The target is a DUF4286 family protein from Bacteroidota: MEVKESTANEMLYNVTVSIEPSLEPDWLLWMQTIHIPEVLKTQCFSRCVLSKVNGNEPNECTYSILYWAKDQVALNHYFNTYAEELQQQHKLRYDGNFVAFRTTMDLINTILA

The starting antibody Fv, with its heavy (HC) and light (LC) chains each numbered sequentially: VH: QVQLVQSGGGVVQPGRSLKLSCLASGYKFSLSIMNWVKQRPGRGLEWIGRIIVVNGKTHYNQDFKDRFTISRDKSKNTLYLQMNSLRPEDTAVYYCARDSDEKLVDWGQGTLVTVSS VL: DIQMTQSPSTLSASVGDRVTITCKASENVNYLLSWYQQKPGKAPKLLIYGAKTLQTGVPSRFSGSGSGTDFTLTISSLQPDDFATYYCGQNSNLPGTFGQGTKVEVK

Modelled complex:
């Protein structure tokens, strides 16, 4: 049986968000049911993984939202066409109650057990 | 209204230390990413580093990592820059700035540090 | 580290002129590029983020374009308030880096 690796051209796009603890349940629902689906609807990304970051600070509510883009062209299309509007939707809802930063990464390989 | 009020500058001799302060108001300081930026007289902007206030994690420009330390006190809404082993080339205006979505949206007024014998 | 190269370094212009400043990144920064304005003795002020989006309160004569490695700031009709130094910068692929600046001065 042949094991397939991911393509060498894939890009990862990660958004790290720390949200005000009192808003965490609302933010999680909105992210999973509205925002992330709208990002995926752009068809610039094939997949999203939402994870809570385990931190040492008791009042820290930090999440990783990791998206897979087929290649740099797809990622550029997202930024040129959709990113501003989708980021503004988040800001209009949660402004003053979150902080976010973004990282892009070249996918080197996916190694399966 | 966001305000970043800086203090702690001055004239110091080479080899000495200085701690700069940046007092934040008008937003939730605990939910911010804060940066320090250096500008030598007549020169451009140079990024020193940042701190993620909620957890204290820092990232530095390698040119400064050995001598400069970024810290904060969440209870005082204050960002700090500890500068050690100061050199004449550290003579500059130092800015604190608030990062929102990978852009520096609010800046302090700047603090002049002069390193001369 | 990502090097940011602006051109020109200095630009002489008159009120009403169209001004164009370019910024080239040594590596892809996607759309995560900002433009800042700085006047003598003052802190920088954010003008444009996401390569093309105007910060609140910035006049519509300012515009930005580009993605990836090549970016442009345009002032469609220069006003007296626009004589200043302009910097491009990126703060997503750490360490953060700035262009060396473009001084726009009276012709």
């Amino acid at each position: 049986m042949e094991v397939k690796e991911s393509t060498a051209n894939e890009m990862l796009y990660n958004v790290t968000v720390s949200i005000e603890p009192s808003l965490e349940p609302d933010w999680l629902l909105w992210m999973q049911t509205i925002h992330i689906p709208e990002v995926l609807k752009t068809q610039c990304f094939s997949r999203c993984v939402l994870s809570k970051v385990n931190g040492n600070e008791p009042n820290e509510c930090t999440y990783s939202i990791l998206y897979w883009a087929k290649d740099q062209v797809a990622l550029n299309h997202y930024f040129n066409t959709y990113a501003e509007e989708l980021q503004q939707q988040h800001k209009l809802r949660y402004d003053g109650n979150f902080v976010a930063f973004r990282t892009t990464m070249d996918l080197i390989n996916t190694i399966l057990a | 209204q966001v305000q970043l009020v800086q203090s702690g500058g001055g004239v110091v001799q080479p080899g000495r230390s200085l701690k700069l302060s940046c007092l934040a108001s008008g937003y939730k300081f605990s939910l911010s990413i804060m940066n320090w930026v250096k500008q030598r007289p007549g020169r451009g902007l140079e990024w020193i580093g940042r701190i993620i206030v909620v957890n204290g994690k820092t990232h530095y420009n390698q040119d400064f990592k050995d001598r400069f330390t970024i810290s904060r006190d969440k209870s005082k809404n204050t960002l700090y820059l500890q500068m050690n082993s100061l050199r004449p080339e550290d003579t500059a205006v130092y800015y604190c700035a608030r990062d929102s979505d990978e852009k520096l949206v609010d800046w302090g007024q700047g603090t002049l540090v002069t390193v001369s014998s | 580290d990502i090097q940011m190269t602006q051109s020109p370094s200095t630009l002489s212009a008159s009120v009403g002129d169209r001004v164009t400043i370019t910024c080239k990144a040594s590596e892809n920064v996607n759309y995560l590029l900002s433009w800042y304005q700085q006047k003598p003795g003052k802190a920088p002020k954010l003008l444009i983020y996401g390569a093309k989006t105007l910060q609140t309160g910035v006049p519509s004569r300012f515009s930005g374009s580009g993605s990836g490695t090549d970016f442009t700031l345009t002032i469609s009709s220069l006003q007296p308030d626009d004589f200043a130094t302009y910097y491009c910068g990126q703060n997503s692929n750490l360490p953060g880096t700035f262009g060396q600046g473009t001084k726009v001065e009276v012709k």

Nothing here comes from experiment; every structure and every effect on binding is a prediction.

We begin with HC leucine 31 to histidine, HC arginine 50 to tyrosine and LC threonine 53 to proline. On the target, whose residues carry no chain label, the leucine rests against Ser18, Glu20, Asn97 and Phe98, the arginine grazes Phe101, and the threonine hydrogen-bonds to Glu84. The mutant is predicted to bind far more weakly. It cannot be placed reliably on the target, so we cannot assign blame, and the starting design remains our incumbent.

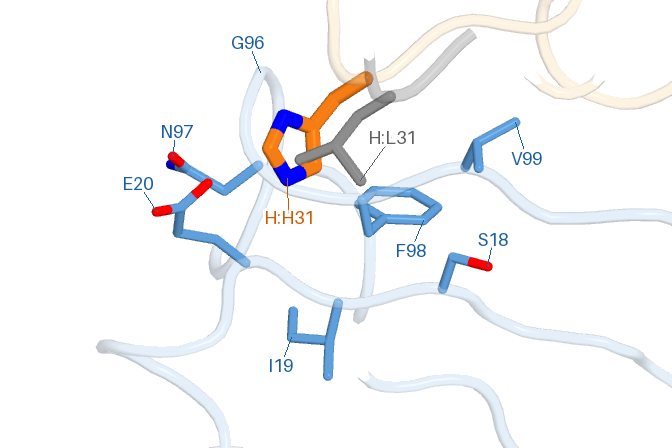
HC leucine 31 to histidine near Ser18, Glu20, Asn97 and Phe98, with the old side chain gray, the new one orange and the target blue. Throughout, dashed lines are the polar contacts of just the one model drawn; the text counts only contacts that most of the models share.

Now take HC arginine 50 to tyrosine alone, changing a residue that only brushes Phe101. This is expected to hurt. The tyrosine finds no lasting partner, while HC Asp101 gains a salt bridge to Lys91. The contacts don't explain the loss, and the arginine stays.

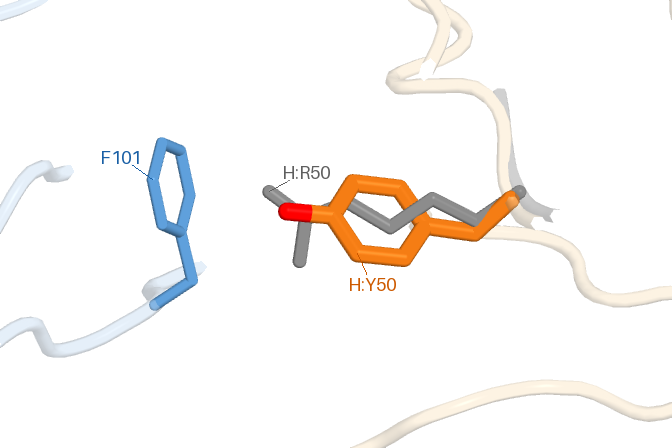
HC arginine 50 to tyrosine beside target Phe101.

Next come HC lysine 28 to asparagine, HC asparagine 55 to lysine and LC tyrosine 31 to isoleucine. The lysine pairs with Glu20 and Asn97, the asparagine hydrogen-bonds to Glu60, and the tyrosine lies against Phe79 and Asn80. We get a large predicted loss. HC Lys55 forms a salt bridge with Glu60 and LC Ile31 keeps both neighbors, but HC Asn28 reaches only the Gly96 backbone. Giving up the Glu20 charge pair may contribute.

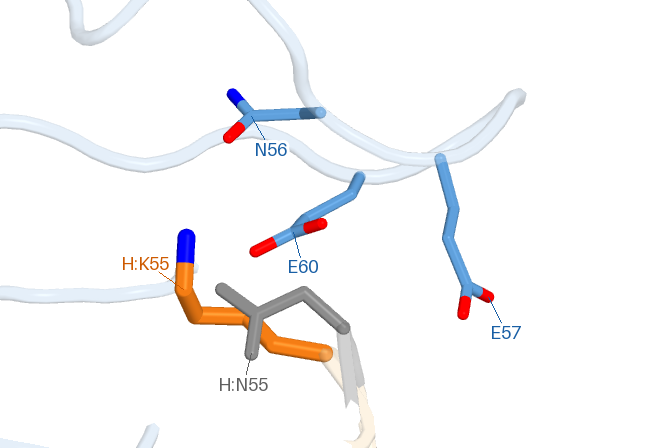
HC asparagine 55 to lysine with target Asn56, Glu57 and Glu60.

Consider HC isoleucine 33 to tryptophan, LC asparagine 30 to arginine and LC lysine 52 to glutamine. The isoleucine covers Val99 and Phe101, the asparagine touches Phe79 and hydrogen-bonds to Gln72 and Thr104, and the lysine bonds to the Asn80 backbone. The set is predicted to be very damaging. No dependable complex emerges; tryptophan crowding the target's strand is one possibility.

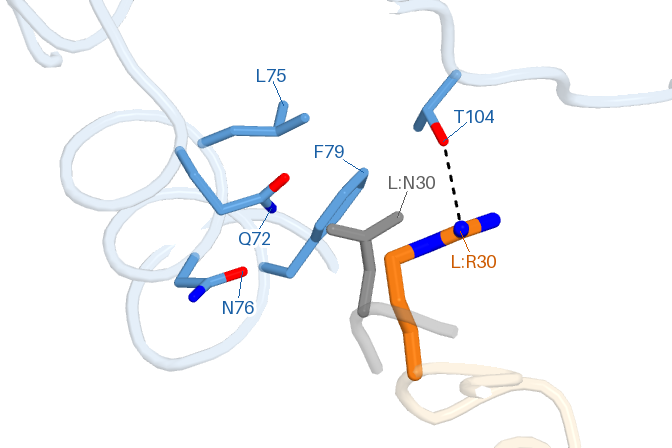
LC asparagine 30 to arginine near target Gln72, Phe79 and Thr104.

Another mutant combines HC leucine 31 to glycine, HC arginine 50 to leucine and LC tyrosine 49 to aspartate. The leucine sits between Glu20 and Phe98, the arginine skims Phe101, and the framework tyrosine has no stable contact. This is predicted to impair binding severely. The binding mode becomes uncertain, perhaps partly because glycine has no side chain to fill the leucine's space.

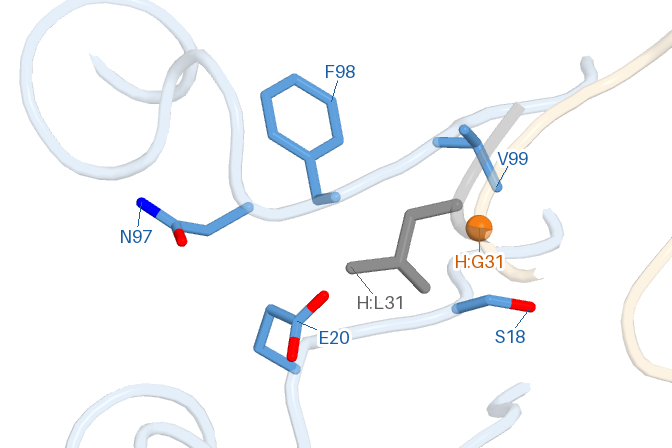
HC leucine 31 to glycine among target Ser18, Glu20, Asn97 and Phe98.

We turn to HC lysine 28 to isoleucine, HC aspartate 101 to glutamine and LC threonine 53 to asparagine, where the original residues engage Glu20 and Asn97, Arg102, and Glu84, respectively. The predicted loss is large. There is no trustworthy structure to inspect, but removing the charged partners of both Glu20 and Arg102 is a plausible cause.

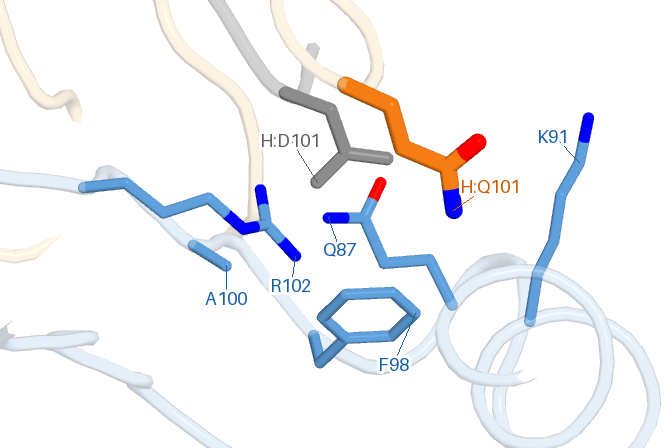
HC aspartate 101 to glutamine near target Lys91 and Arg102.

LC proline 95 to threonine changes a CDR-L3 residue with no sustained target contact. The mutant is predicted to bind more tightly and becomes the incumbent. The threonine makes no lasting contact either, but LC Asn93 now hydrogen-bonds to the Thr104 backbone and LC Leu94 meets Phe101. Removing proline's constraint probably lets the loop settle against the target's strand.

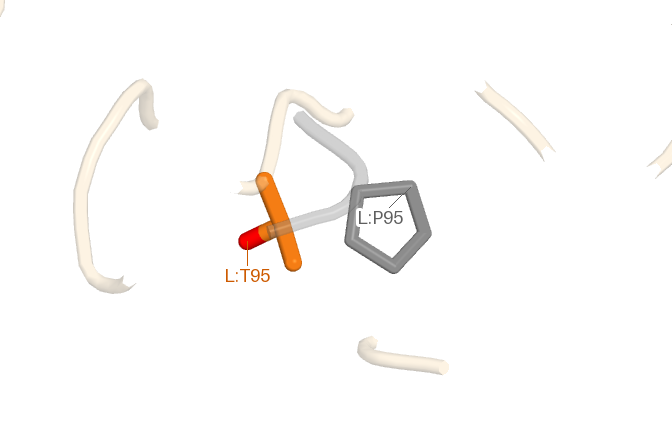
LC proline 95 to threonine, with no target residue near enough to draw.

On that background we try HC leucine 31 to phenylalanine, LC asparagine 30 to phenylalanine and LC leucine 32 to tryptophan. The HC leucine still touches Ser18, Glu20, Asn97 and Phe98, the asparagine meets Gln72 and Phe79, and the LC leucine has no regular partner. The result is a predicted gain, and all three carry forward. HC Phe31 trades Ser18 for Ile19 and Val99. LC Phe30 contacts Met11, Leu75, Phe79 and Thr104, while LC Trp32 reaches Tyr13, Phe79, Arg102 and Thr104. The larger rings likely bury more nonpolar surface, though we cannot divide the credit.

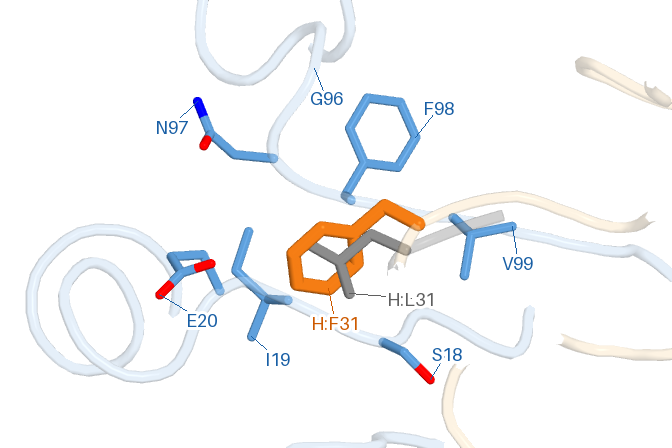
HC leucine 31 to phenylalanine among target Ile19, Glu20, Asn97, Phe98 and Val99.

Now we make HC valine 54 to isoleucine, LC tyrosine 31 to proline and LC threonine 53 to isoleucine. The valine leans on Glu60, the tyrosine touches Phe79 and bonds to Gln87, and the threonine rests on Glu84. Together they are expected to help, giving us a new incumbent. The replacements keep Glu60, Phe79 and Glu84, respectively. LC Phe30 shifts from Met11 and Leu75 to Asn76 and Asn80, LC Tyr49 reaches Glu84, and LC Asn28 lets go of Gln72. A better fit along the target's helix may outweigh the lost hydrogen bonds.

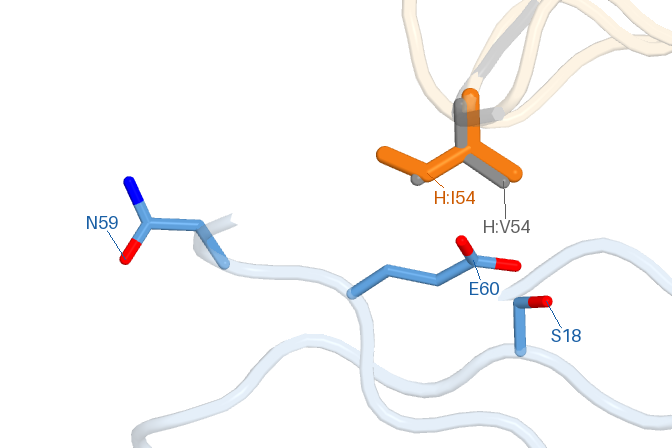
HC valine 54 to isoleucine near target Ser18, Asn59 and Glu60.

Next are HC phenylalanine 31 to tyrosine, HC serine 100 to threonine and LC tyrosine 49 to glutamine. The phenylalanine fills the patch around Ile19 and Phe98, the serine grazes Lys91, and the tyrosine hydrogen-bonds to Glu84. The combination is predicted to be tolerated, with essentially no change, so the incumbent stands. HC Tyr31 adds a hydrogen bond to Glu20, but HC Lys28 loses its salt bridge there and LC Gln49 leaves Glu84. These effects may cancel.

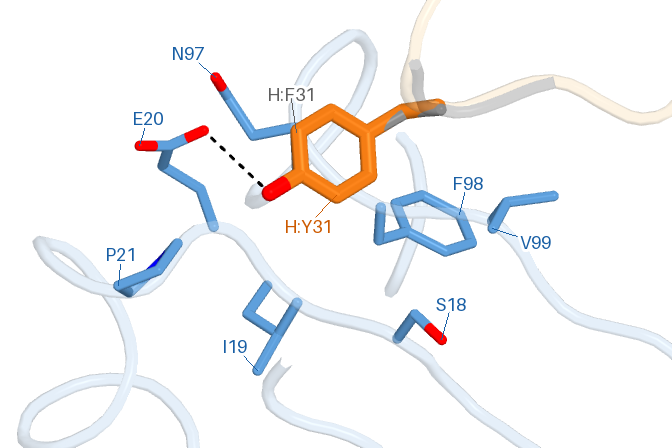
HC phenylalanine 31 to tyrosine with target Ile19, Glu20 and Phe98.

HC glutamate 102 to leucine alters a CDR-H3 residue that holds target Arg102 by both a salt bridge and a backbone hydrogen bond. This is predicted to impair binding. Leucine lies against Phe101 and Arg102 but can make neither polar interaction, and nearby contacts reshuffle. Nonpolar contact appears to be a poor substitute for the carboxylate, which we keep.

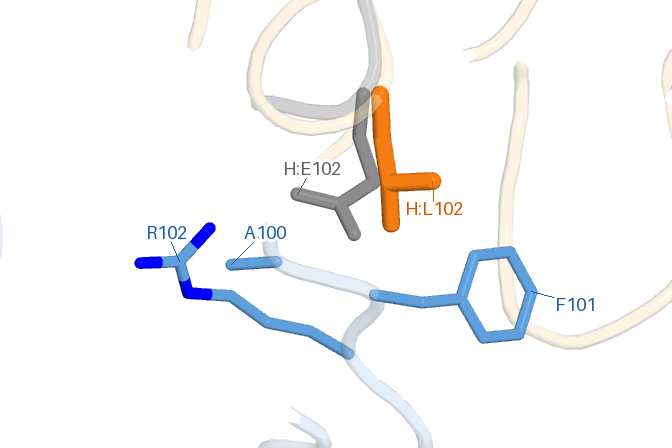
HC glutamate 102 to leucine beside target Phe101 and Arg102.

Take HC asparagine 55 to tyrosine, LC phenylalanine 30 to tyrosine and LC tyrosine 49 to phenylalanine. The asparagine bonds to Glu60, the phenylalanine spans Asn76, Phe79 and Asn80, and the tyrosine bonds to Glu84. The mutant is predicted to bind more weakly. HC Tyr55 spreads over Ser18, Glu57 and Glu60 without a hydrogen bond, LC Tyr30 loses Asn80, and LC Phe49 loses Glu84. The HC Lys28 salt bridge also goes, so several target carboxylates may be left less well satisfied.

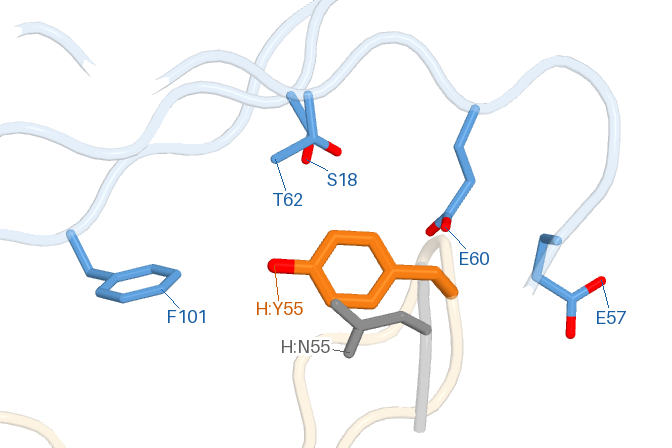
HC asparagine 55 to tyrosine near target Ser18, Glu57 and Glu60.

Then we have HC isoleucine 54 to glutamine, HC glutamate 102 to arginine and LC leucine 94 to glutamate. The isoleucine touches Glu60, the glutamate grips Arg102, and the leucine covers Phe101 and Thr103. A large predicted loss follows. HC Gln54 bonds to Ser18, and HC Arg102 keeps the backbone hydrogen bond but loses the salt bridge. LC Glu94 disengages. Like-charge repulsion and lost nonpolar contact could both contribute.

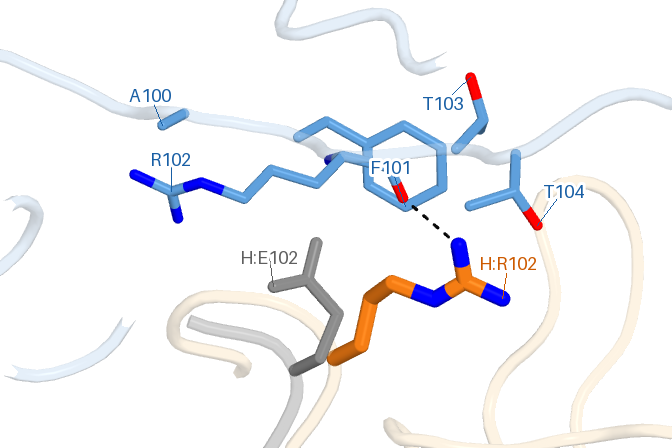
HC glutamate 102 to arginine with target Phe101, Arg102 and Thr104.

Consider HC asparagine 55 to arginine, HC lysine 103 to leucine and LC asparagine 93 to tyrosine. The HC asparagine bonds to Glu60, the lysine sits near the like-charged Lys91, and the LC asparagine bonds to Thr104's side chain and backbone. This is expected to hurt badly, even though HC Arg55 forms a salt bridge with Glu60 and the charge beside Lys91 is gone. LC Tyr93 swaps both hydrogen bonds for contact with Phe101, and LC Leu94 loses Phe101 and Thr103. A dislodged CDR-L3 is a likely contributor.

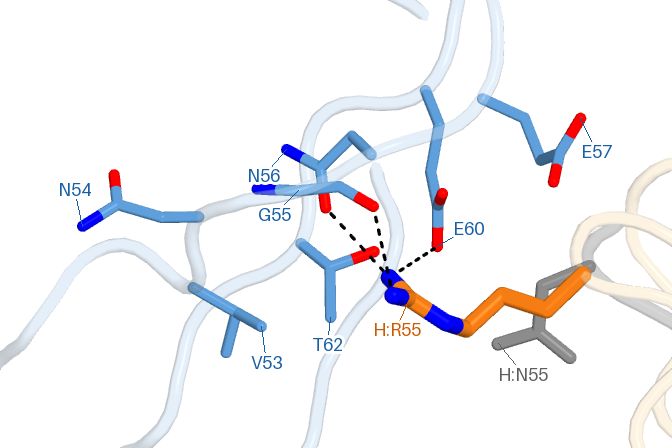
HC asparagine 55 to arginine near target Asn56, Glu57 and Glu60.

Now come HC serine 32 to histidine, LC proline 31 back to tyrosine and LC leucine 94 to aspartate. The serine brushes Val99, the proline touches Phe79, and the leucine lies on Phe101 and Thr103. The mutant is predicted to be damaging. LC Tyr31 adds a hydrogen bond to Asn80, but HC His32 finds no partner and LC Asp94 only grazes Phe101. An acid probably suits that aromatic surface poorly.

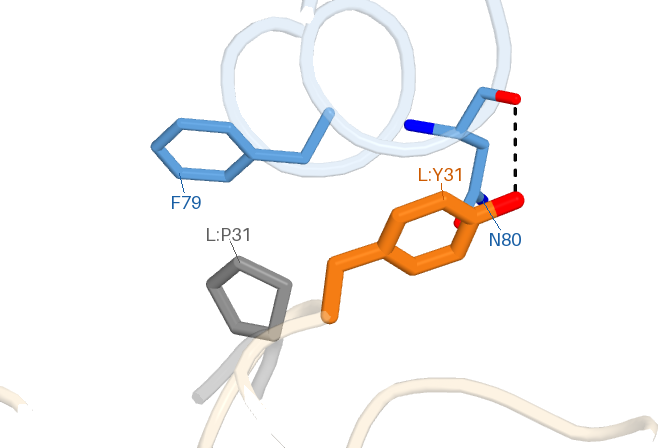
LC proline 31 to tyrosine beside target Phe79 and Asn80.

The incumbent is therefore our best design, predicted to bind far more tightly than the start, in a confidently modelled complex. It carries HC Phe31 and Ile54, with LC Phe30, Pro31, Trp32, Ile53 and Thr95.

Its sequences are: VH: QVQLVQSGGGVVQPGRSLKLSCLASGYKFSFSIMNWVKQRPGRGLEWIGRIIVINGKTHYNQDFKDRFTISRDKSKNTLYLQMNSLRPEDTAVYYCARDSDEKLVDWGQGTLVTVSS VL: DIQMTQSPSTLSASVGDRVTITCKASENVFPWLSWYQQKPGKAPKLLIYGAKILQTGVPSRFSGSGSGTDFTLTISSLQPDDFATYYCGQNSNLTGTFGQGTKVEVK

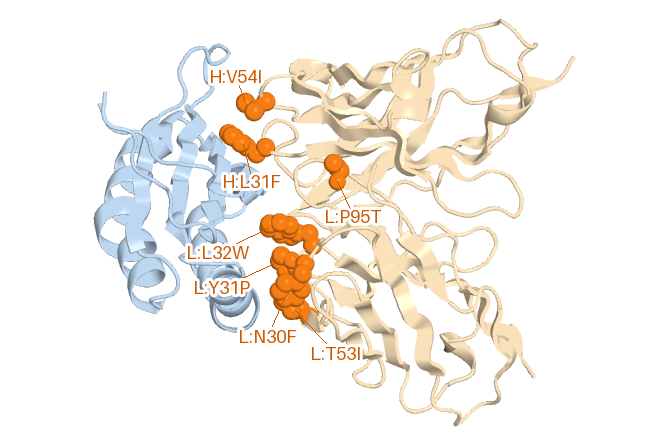
The whole final complex, with the target pale blue, the binder pale orange and the changed side chains as orange spheres.

So what does this target want? The predictions favor aromatic rings at HC 31, against Ile19, Phe98 and Val99, and at LC 30 and 32, around Phe79. They favor aliphatic cover for Phe101, supplied by HC Ile33, HC Ile52 and LC Leu94. They also favor replacing the proline at LC 95 with threonine, which seems to let LC Asn93 reach Thr104.

Around that packing, the favored design matches charges and hydrogen bonds. HC Glu102 and Asp101 face target Arg102, HC Lys28 faces Glu20, HC Asn55 meets Glu60, and LC Tyr49 meets Glu84.

The clearest things to avoid, each predicted to hurt on its own, are leucine at HC 102 and tyrosine at HC 50. Acids at LC 94, larger residues at HC 55 and removal of the HC 28 lysine also look unfavorable, although we see those only in combination with other mutations.